A helix-borne leucine stands out at this site on an acyl carrier protein from Gammaproteobacteria: two loops of the starting nanobody meet on its side chain. Nothing here was measured, and all structures and effects on binding are a model's predictions.

Target: MEKYSIAQQALLAEVGRILDEPDIRPTDHFIELGGNSMLALQVASMLKEQQIEINVAQLLGDRLENVFIEFTETQLESCE

Starting nanobody: EVQLVESGGGLVQAGGSLRLSCVASGIILSDEALAWYRQPPGNERDWVATILGSDIGYADSVKGRFTVSRDNAKNTLYLQMNSLEPEDTATYYCWDFDNGIWGQGTLVTVSS

In silico complex, binder last:
């Protein structure tokens, strides 16, 4: 039960994909993994295509597990 | 010659306030991803806050007490620190993500 939300798992997967880093941990920092502001915006863009919004400023500075994430209302329409 | 210069640090008692400044030269701050970091004595550098466009993010430890703002006319980034605690004692650095540069830092000491 104590697990990352589906949105958080999507963030971790996208960060790993964009940085080509297979061993991403929730406690890692995007910048320390080799991220930059352009890659952070790219992560946000890719997640937006999945109906997930993130705080890009937080992605650049905080631990990945702390980044504010939410599904948009579009995701709710597919659930019933 | 890109430079970031922090100022406004000093000694303050717990519960007090300080406002830090980061003045930039050689770049236009309004278009940059900018952050405040801090390094407590004998510890690693910790993220404090980032501003990118209209998006602002804060570390949980400072949320509600610190406020980042920018004065584009003065090419200056600010950090308003309220309700300071001894744990806030650190050298505070301004960081520019796009140019990869640090300022020299400004020391903040919060006494109990």
């Amino acid at each position: 039960m104590e697990k990352y939300s589906i949105a958080q798992q999507a963030l971790l997967a996208e960060v790993g994909r964009i940085l080509d880093e297979p061993d991403i941990r929730p406690t890692d920092h995007f910048i320390e993994l080799g991220g930059n502001s352009m890659l952070a915006l790219q992560v946000a863009s890719m997640l937006k295509e999945q109906q997930i919004e993130i705080n890009v400023a937080q992605l650049l500075g905080d631990r990945l597990e702390n980044v504010f994430i939410e599904f948009t209302e579009t995701q709710l329409e597919s659930c019933e | 010659e890109v430079q970031l210069v922090e100022s406004g640090g000093g000694l303050v008692q717990a519960g007090g306030s300080l406002r830090l400044s980061c003045v930039a030269s050689g770049i236009i701050l309004s278009d940059e991803a900018l952050a405040w970091y801090r390094q407590p004595p004998g510890n690693e550098r910790d993220w404090v806050a980032t501003i990118l466009g209209s998006d602002i993010g804060y570390a949980d430890s400072v949320k509600g007490r610190f406020t980042v703002s920018r004065d584009n006319a003065k090419n200056t980034l600010y950090l308003q620190m309220n309700s300071l605690e001894p744990e806030d004692t650190a050298t505070y650095y301004c960081w520019d993500f796009d140019n990869g540069i640090w300022g020299q830092g400004t020391l903040v000491t919060v006494s109990s």

Numbering runs sequentially along each chain. Target residues are marked as such, and all others belong to the binder.

## Variant 1

Problem: What does A33Y/L52F/I56V do?

Solution: It is predicted to be very harmful, and the model cannot place the binder reliably. A33 in CDR1 originally grazes target S37 and L60, so tyrosine may not fit there, though the CDR2 mutations could contribute.

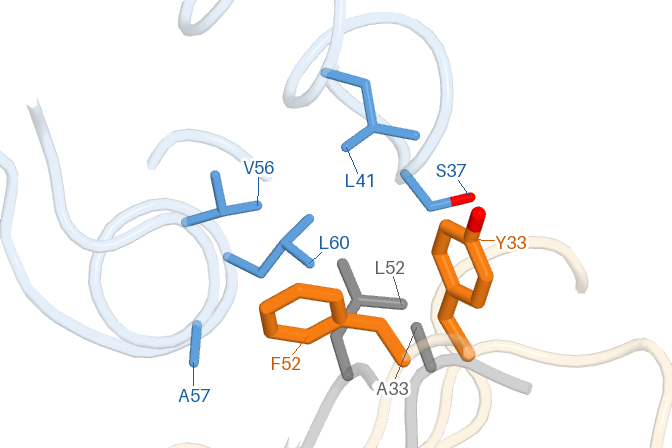
L52F and A33Y near target S37, L41 and L60, with old side chains gray, new ones orange and target residues blue. Throughout, dashed lines are the polar contacts of just the one model drawn; the text follows the consensus of the predictions, so the two can differ.

## Variant 2

Problem: How does L52F/G57Y/Y58F fare in CDR2?

Solution: It is predicted to be harmless but no improvement, so the starting design stays. F52 reaches target S37 and V56 as well as L41, and Y57 hydrogen-bonds to target Q58. Losing the backbone hydrogen bond from I56 to target N55 may offset these gains.

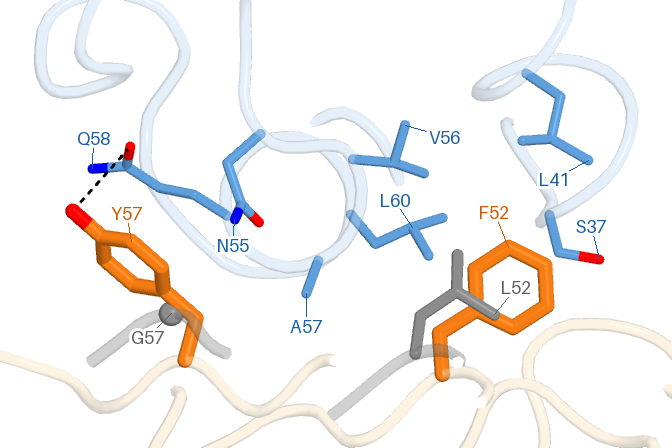
L52F and G57Y near target L41, V56 and Q58.

## Variant 3

Problem: What follows from A33F/D55L/G57Q?

Solution: The binder is far less likely to bind, by the model. All three original residues touch the target lightly, and their replacements leave no dependable pose. A second setback with a ring at position 33 suggests crowding.

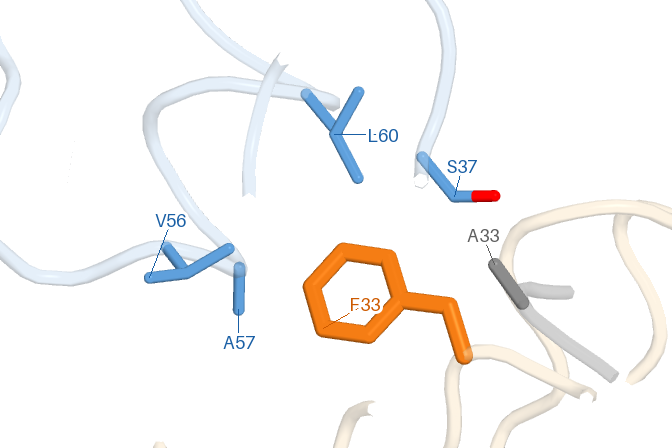
A33F near target S37 and L60.

## Variant 4

Problem: What is the effect of L52T/D98N?

Solution: The predicted effect is strongly negative, with no settled binding position. Threonine may be too short to replace L52 against target L41, and asparagine may accept the hydrogen bond from target S37 less well than charged D98 in CDR3.

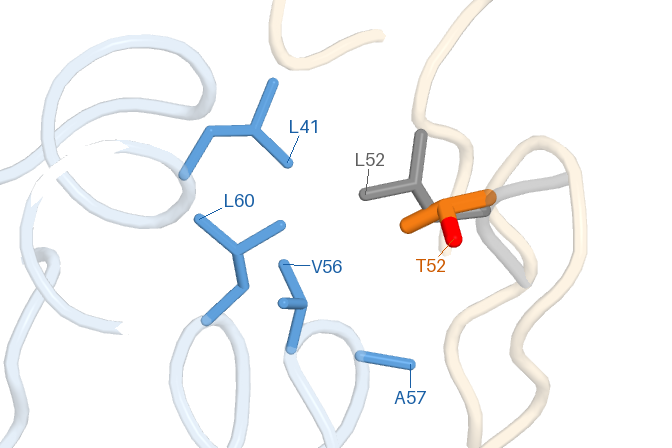
L52T near target L41 and V56.

## Variant 5

Problem: Does T50L/D55Y help or hurt?

Solution: It is predicted to weaken binding greatly, and the pose becomes uncertain. T50 in CDR2 rests against target A57 and L60, where a longer leucine may lack room. Bulky Y55 could also interfere.

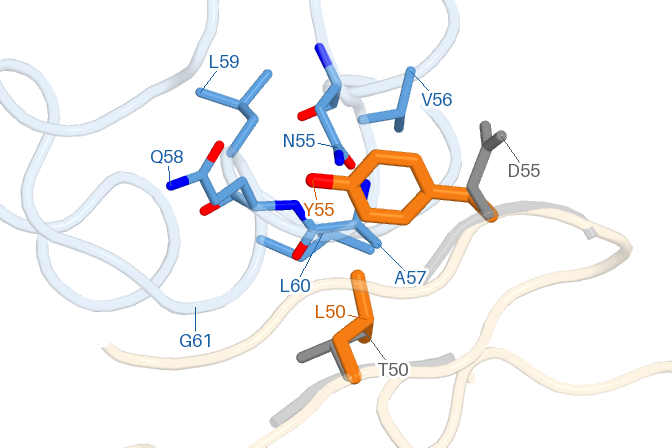
T50L/D55Y laid onto the earlier pose, near target N55, A57 and L60.

## Variant 6

Problem: What happens with D55S/I56L?

Solution: This pair is predicted to strengthen binding and gives the best design so far. Where D55 only brushes the surface, S55 hydrogen-bonds to target N55 and the backbone of target A57. L56 keeps the backbone bond to target N55, so the small serine hydroxyl is the likelier contributor.

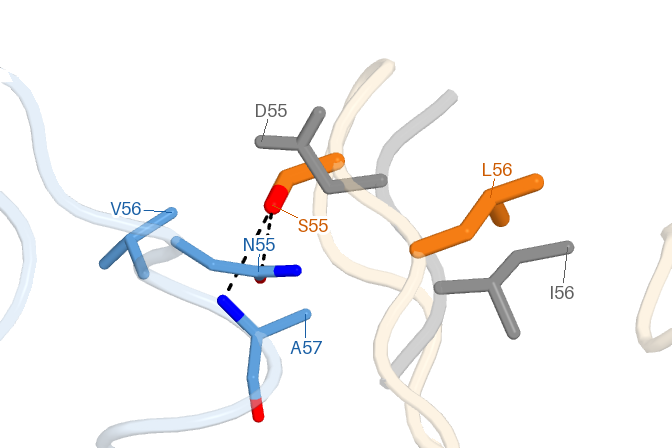
D55S/I56L near target N55, V56 and A57.

## Variant 7

Problem: With S55 and L56 carried forward, what does T50V/L52R/S55G do?

Solution: It is predicted to be very harmful, leaving no credible pose. Glycine removes the hydroxyl at position 55, valine removes another at 50, and arginine brings charge toward hydrophobic target L41 and V56. Any of these could matter.

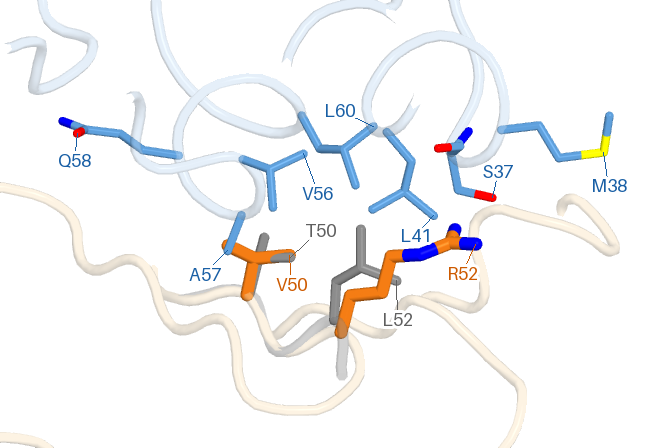
L52R and T50V laid onto the earlier pose, near target L41, V56 and L60.

## Variant 8

Problem: How does S55L/L56Y/D98Y fare?

Solution: By the model, it is much less likely to bind and cannot be placed with confidence. Bulky side chains replace S55 and D98, probably sacrificing their hydrogen bonds to target N55, A57 and S37.

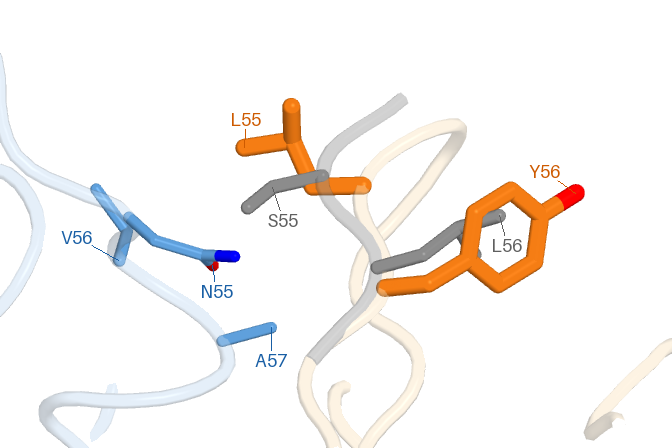
S55L and L56Y near target N55, V56 and A57.

## Variant 9

Problem: What comes of L56I/G57D/D98Y?

Solution: The predicted effect is sharply negative, with no reliable pose. The starting design accommodates I56, so suspicion falls on adding charge beside target A57 and Q58, or on losing the bond from D98 to target S37.

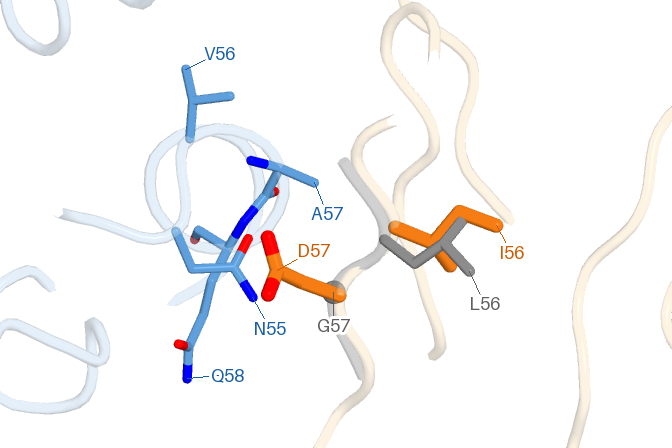
G57D and L56I laid onto the earlier pose, near target N55, A57 and Q58.

## Variant 10

Problem: What do the aromatic mutations L52Y/L56Y/F97W do?

Solution: They are predicted to weaken binding. Y52 loses target L41 and lies against target V56, A57 and L60. W97 keeps target I31 and L60 and adds target N36, while Y56 retains its backbone bond. The lost hydrophobic contact may outweigh the additions.

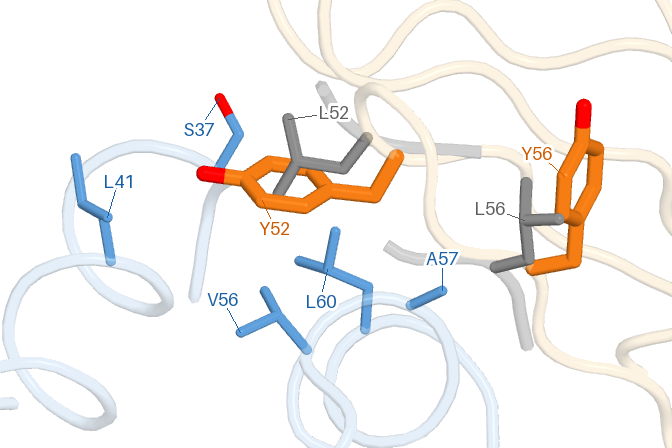
L52Y and L56Y near target L41, V56 and L60.

## Variant 11

Problem: Does T50F/L56M/D98S help or hurt?

Solution: It is predicted to be severely harmful, and no convincing complex emerges. F50 may crowd target A57 and L60, while S98 may fall short of target S37.

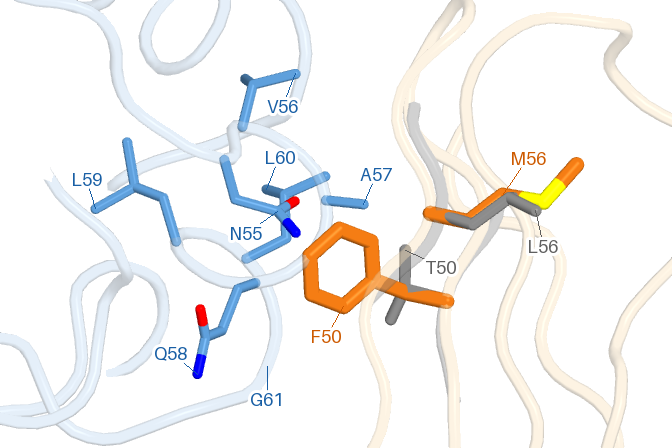
T50F and L56M laid onto the earlier pose, near target N55, A57 and L60.

## Variant 12

Problem: What is the effect of S55D/G57S?

Solution: The predicted effect is negative. D55 loses serine's hydrogen bonds to target N55 and A57, and L52 leaves target L41. New contacts, including S57 against target A57 and Q58 and a bond from Y37 to the backbone of target G61, apparently do not compensate.

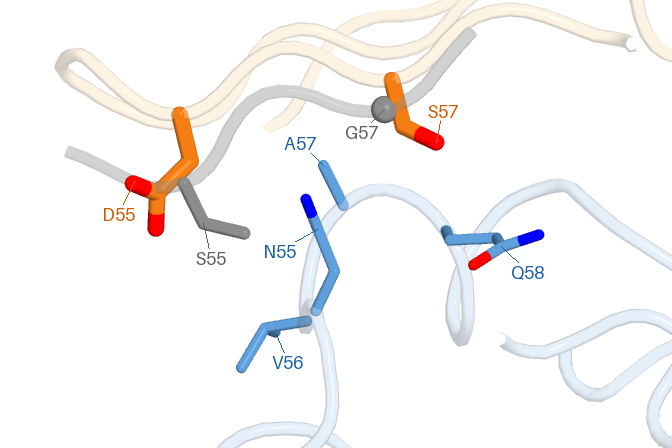
S55D/G57S near target N55, A57 and Q58.

## Variant 13

Problem: What happens with S55P/Y58F/F97E?

Solution: Binding is predicted to weaken greatly, and the binder's placement is unresolved. Glutamate puts charge where the F97 ring covers hydrophobic target I31 and L60, a likely mismatch. Proline also lacks the hydrogen-bond donors of S55.

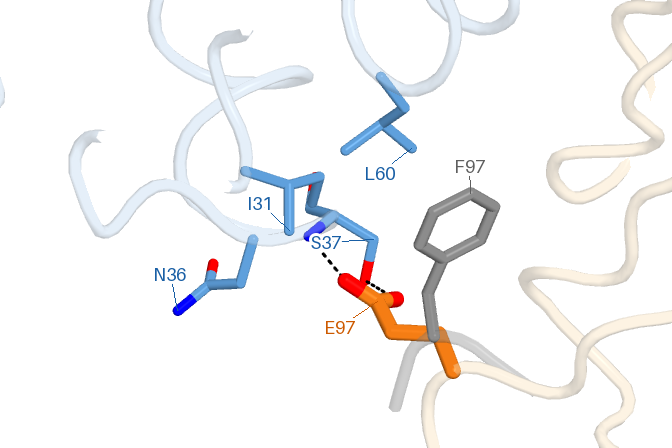
F97E near target I31 and L60.

## Variant 14

Problem: How does L56A/D98M fare?

Solution: It is less likely to bind, by the model. A56 keeps the backbone bond to target N55, but M98 makes no lasting contact in place of the bond to target S37. S55 also loses its bond to target A57, and both losses plausibly count.

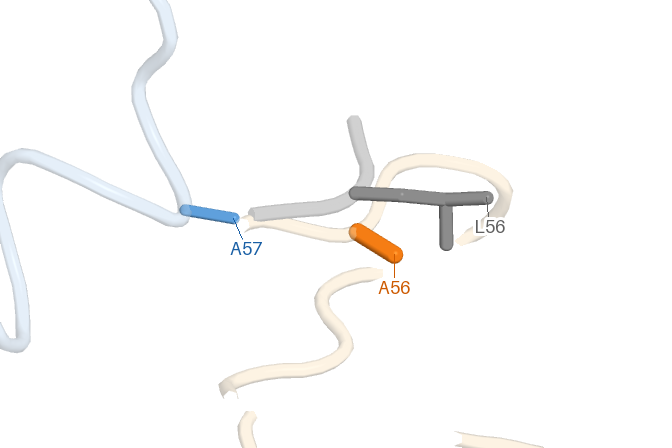
L56A near target A57.

## Variant 15

Problem: What follows from L56M/G57A/D98W?

Solution: The combination is predicted to be harmful. W98 trades the hydrogen bond to target S37 for contact with target M38, and binder A57 settles against target A57 and Q58. M56 and S55 lose bonds to target N55 and A57, respectively. Added packing seems a poor substitute for these polar links.

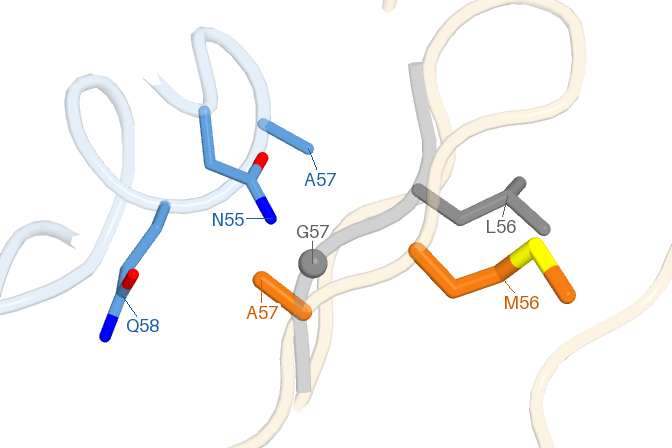
G57A and L56M near target N55, A57 and Q58.

## Variant 16

Problem: What does S30E/T50S/L52F do?

Solution: The predicted effect is positive, making this the best design so far. F52 keeps target L41 and V56 and adds target S37 and L60. The smaller S50 holds target A57 but releases target L60, perhaps making room for the ring. E30 in CDR1 makes no consistent contact.

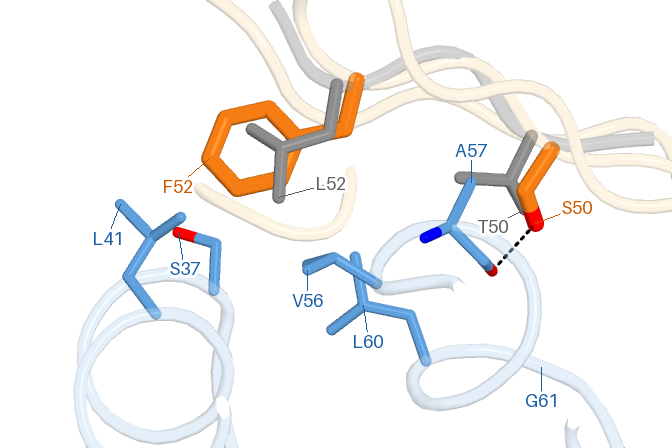
L52F and T50S near target S37, L41, V56 and L60.

## Variant 17

Problem: With those mutations kept, what comes of E32L/F97Y/G100K?

Solution: It is predicted to be helpful and becomes the best design so far. Y97 covers target I31 and L60 just as phenylalanine does, and positions 32 and 100 have no stable contact before or after. The contacts do not explain the gain.

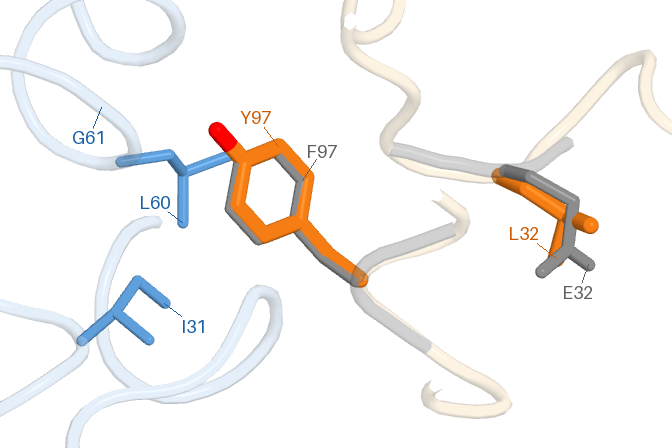
F97Y and E32L with target I31, L60 and G61.

## Variant 18

Problem: From that design, how do the reversions S50T/S55D/Y97F fare?

Solution: They are predicted to weaken binding. T50 and F97 keep their predecessors' contacts, but D55 loses the hydrogen bonds to target N55 and the backbone of target V56 and A57. As in variant 12, losing S55 is the likeliest cause.

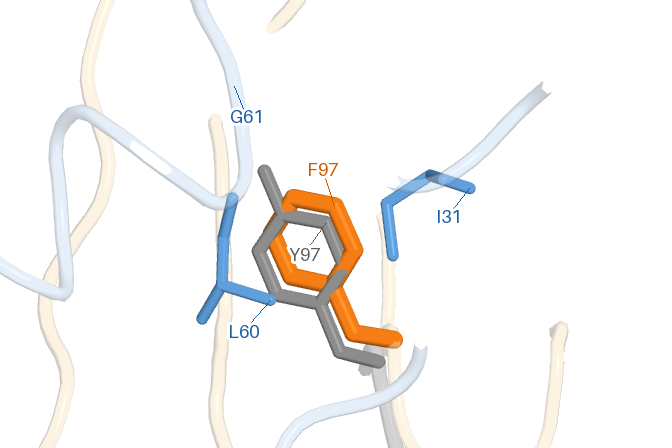
Y97F near target I31, L60 and G61.

## What the target wants

Variant 17 is the best overall and, by the model, far more likely to bind than the start. It carries S30E/E32L/T50S/L52F/D55S/I56L/F97Y/G100K.

Final design: EVQLVESGGGLVQAGGSLRLSCVASGIILEDLALAWYRQPPGNERDWVASIFGSSLGYADSVKGRFTVSRDNAKNTLYLQMNSLEPEDTATYYCWDYDNKIWGQGTLVTVSS

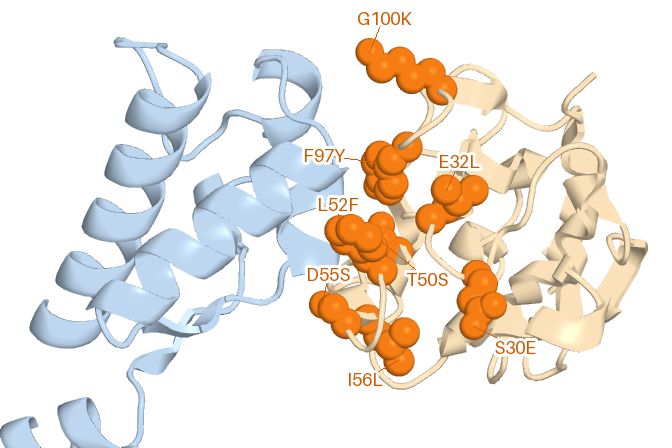
The final complex, with the target pale blue, the binder pale orange and side chains that differ from the start as orange spheres.

The predictions favor aromatic cover for the target's hydrophobic patch: F52 on target L41, V56 and L60, and Y97 on target I31 and L60. Framework W47, never mutated, lies against target Q58, G61 and D62.

They also favor hydrogen bonds around that patch. Small, neutral S55 engages target N55 and the neighboring backbone, and D98 pairs with target S37. L56 bonds to target N55 through its own backbone, a link that several side chains preserve. Position 50 does best as serine or threonine beside target A57.

The predictions argue against rings at 33, larger hydrophobic residues at 50, charge at 52 or 97, and replacing S55 or D98. Because every variant combines mutations, these preferences remain inferences.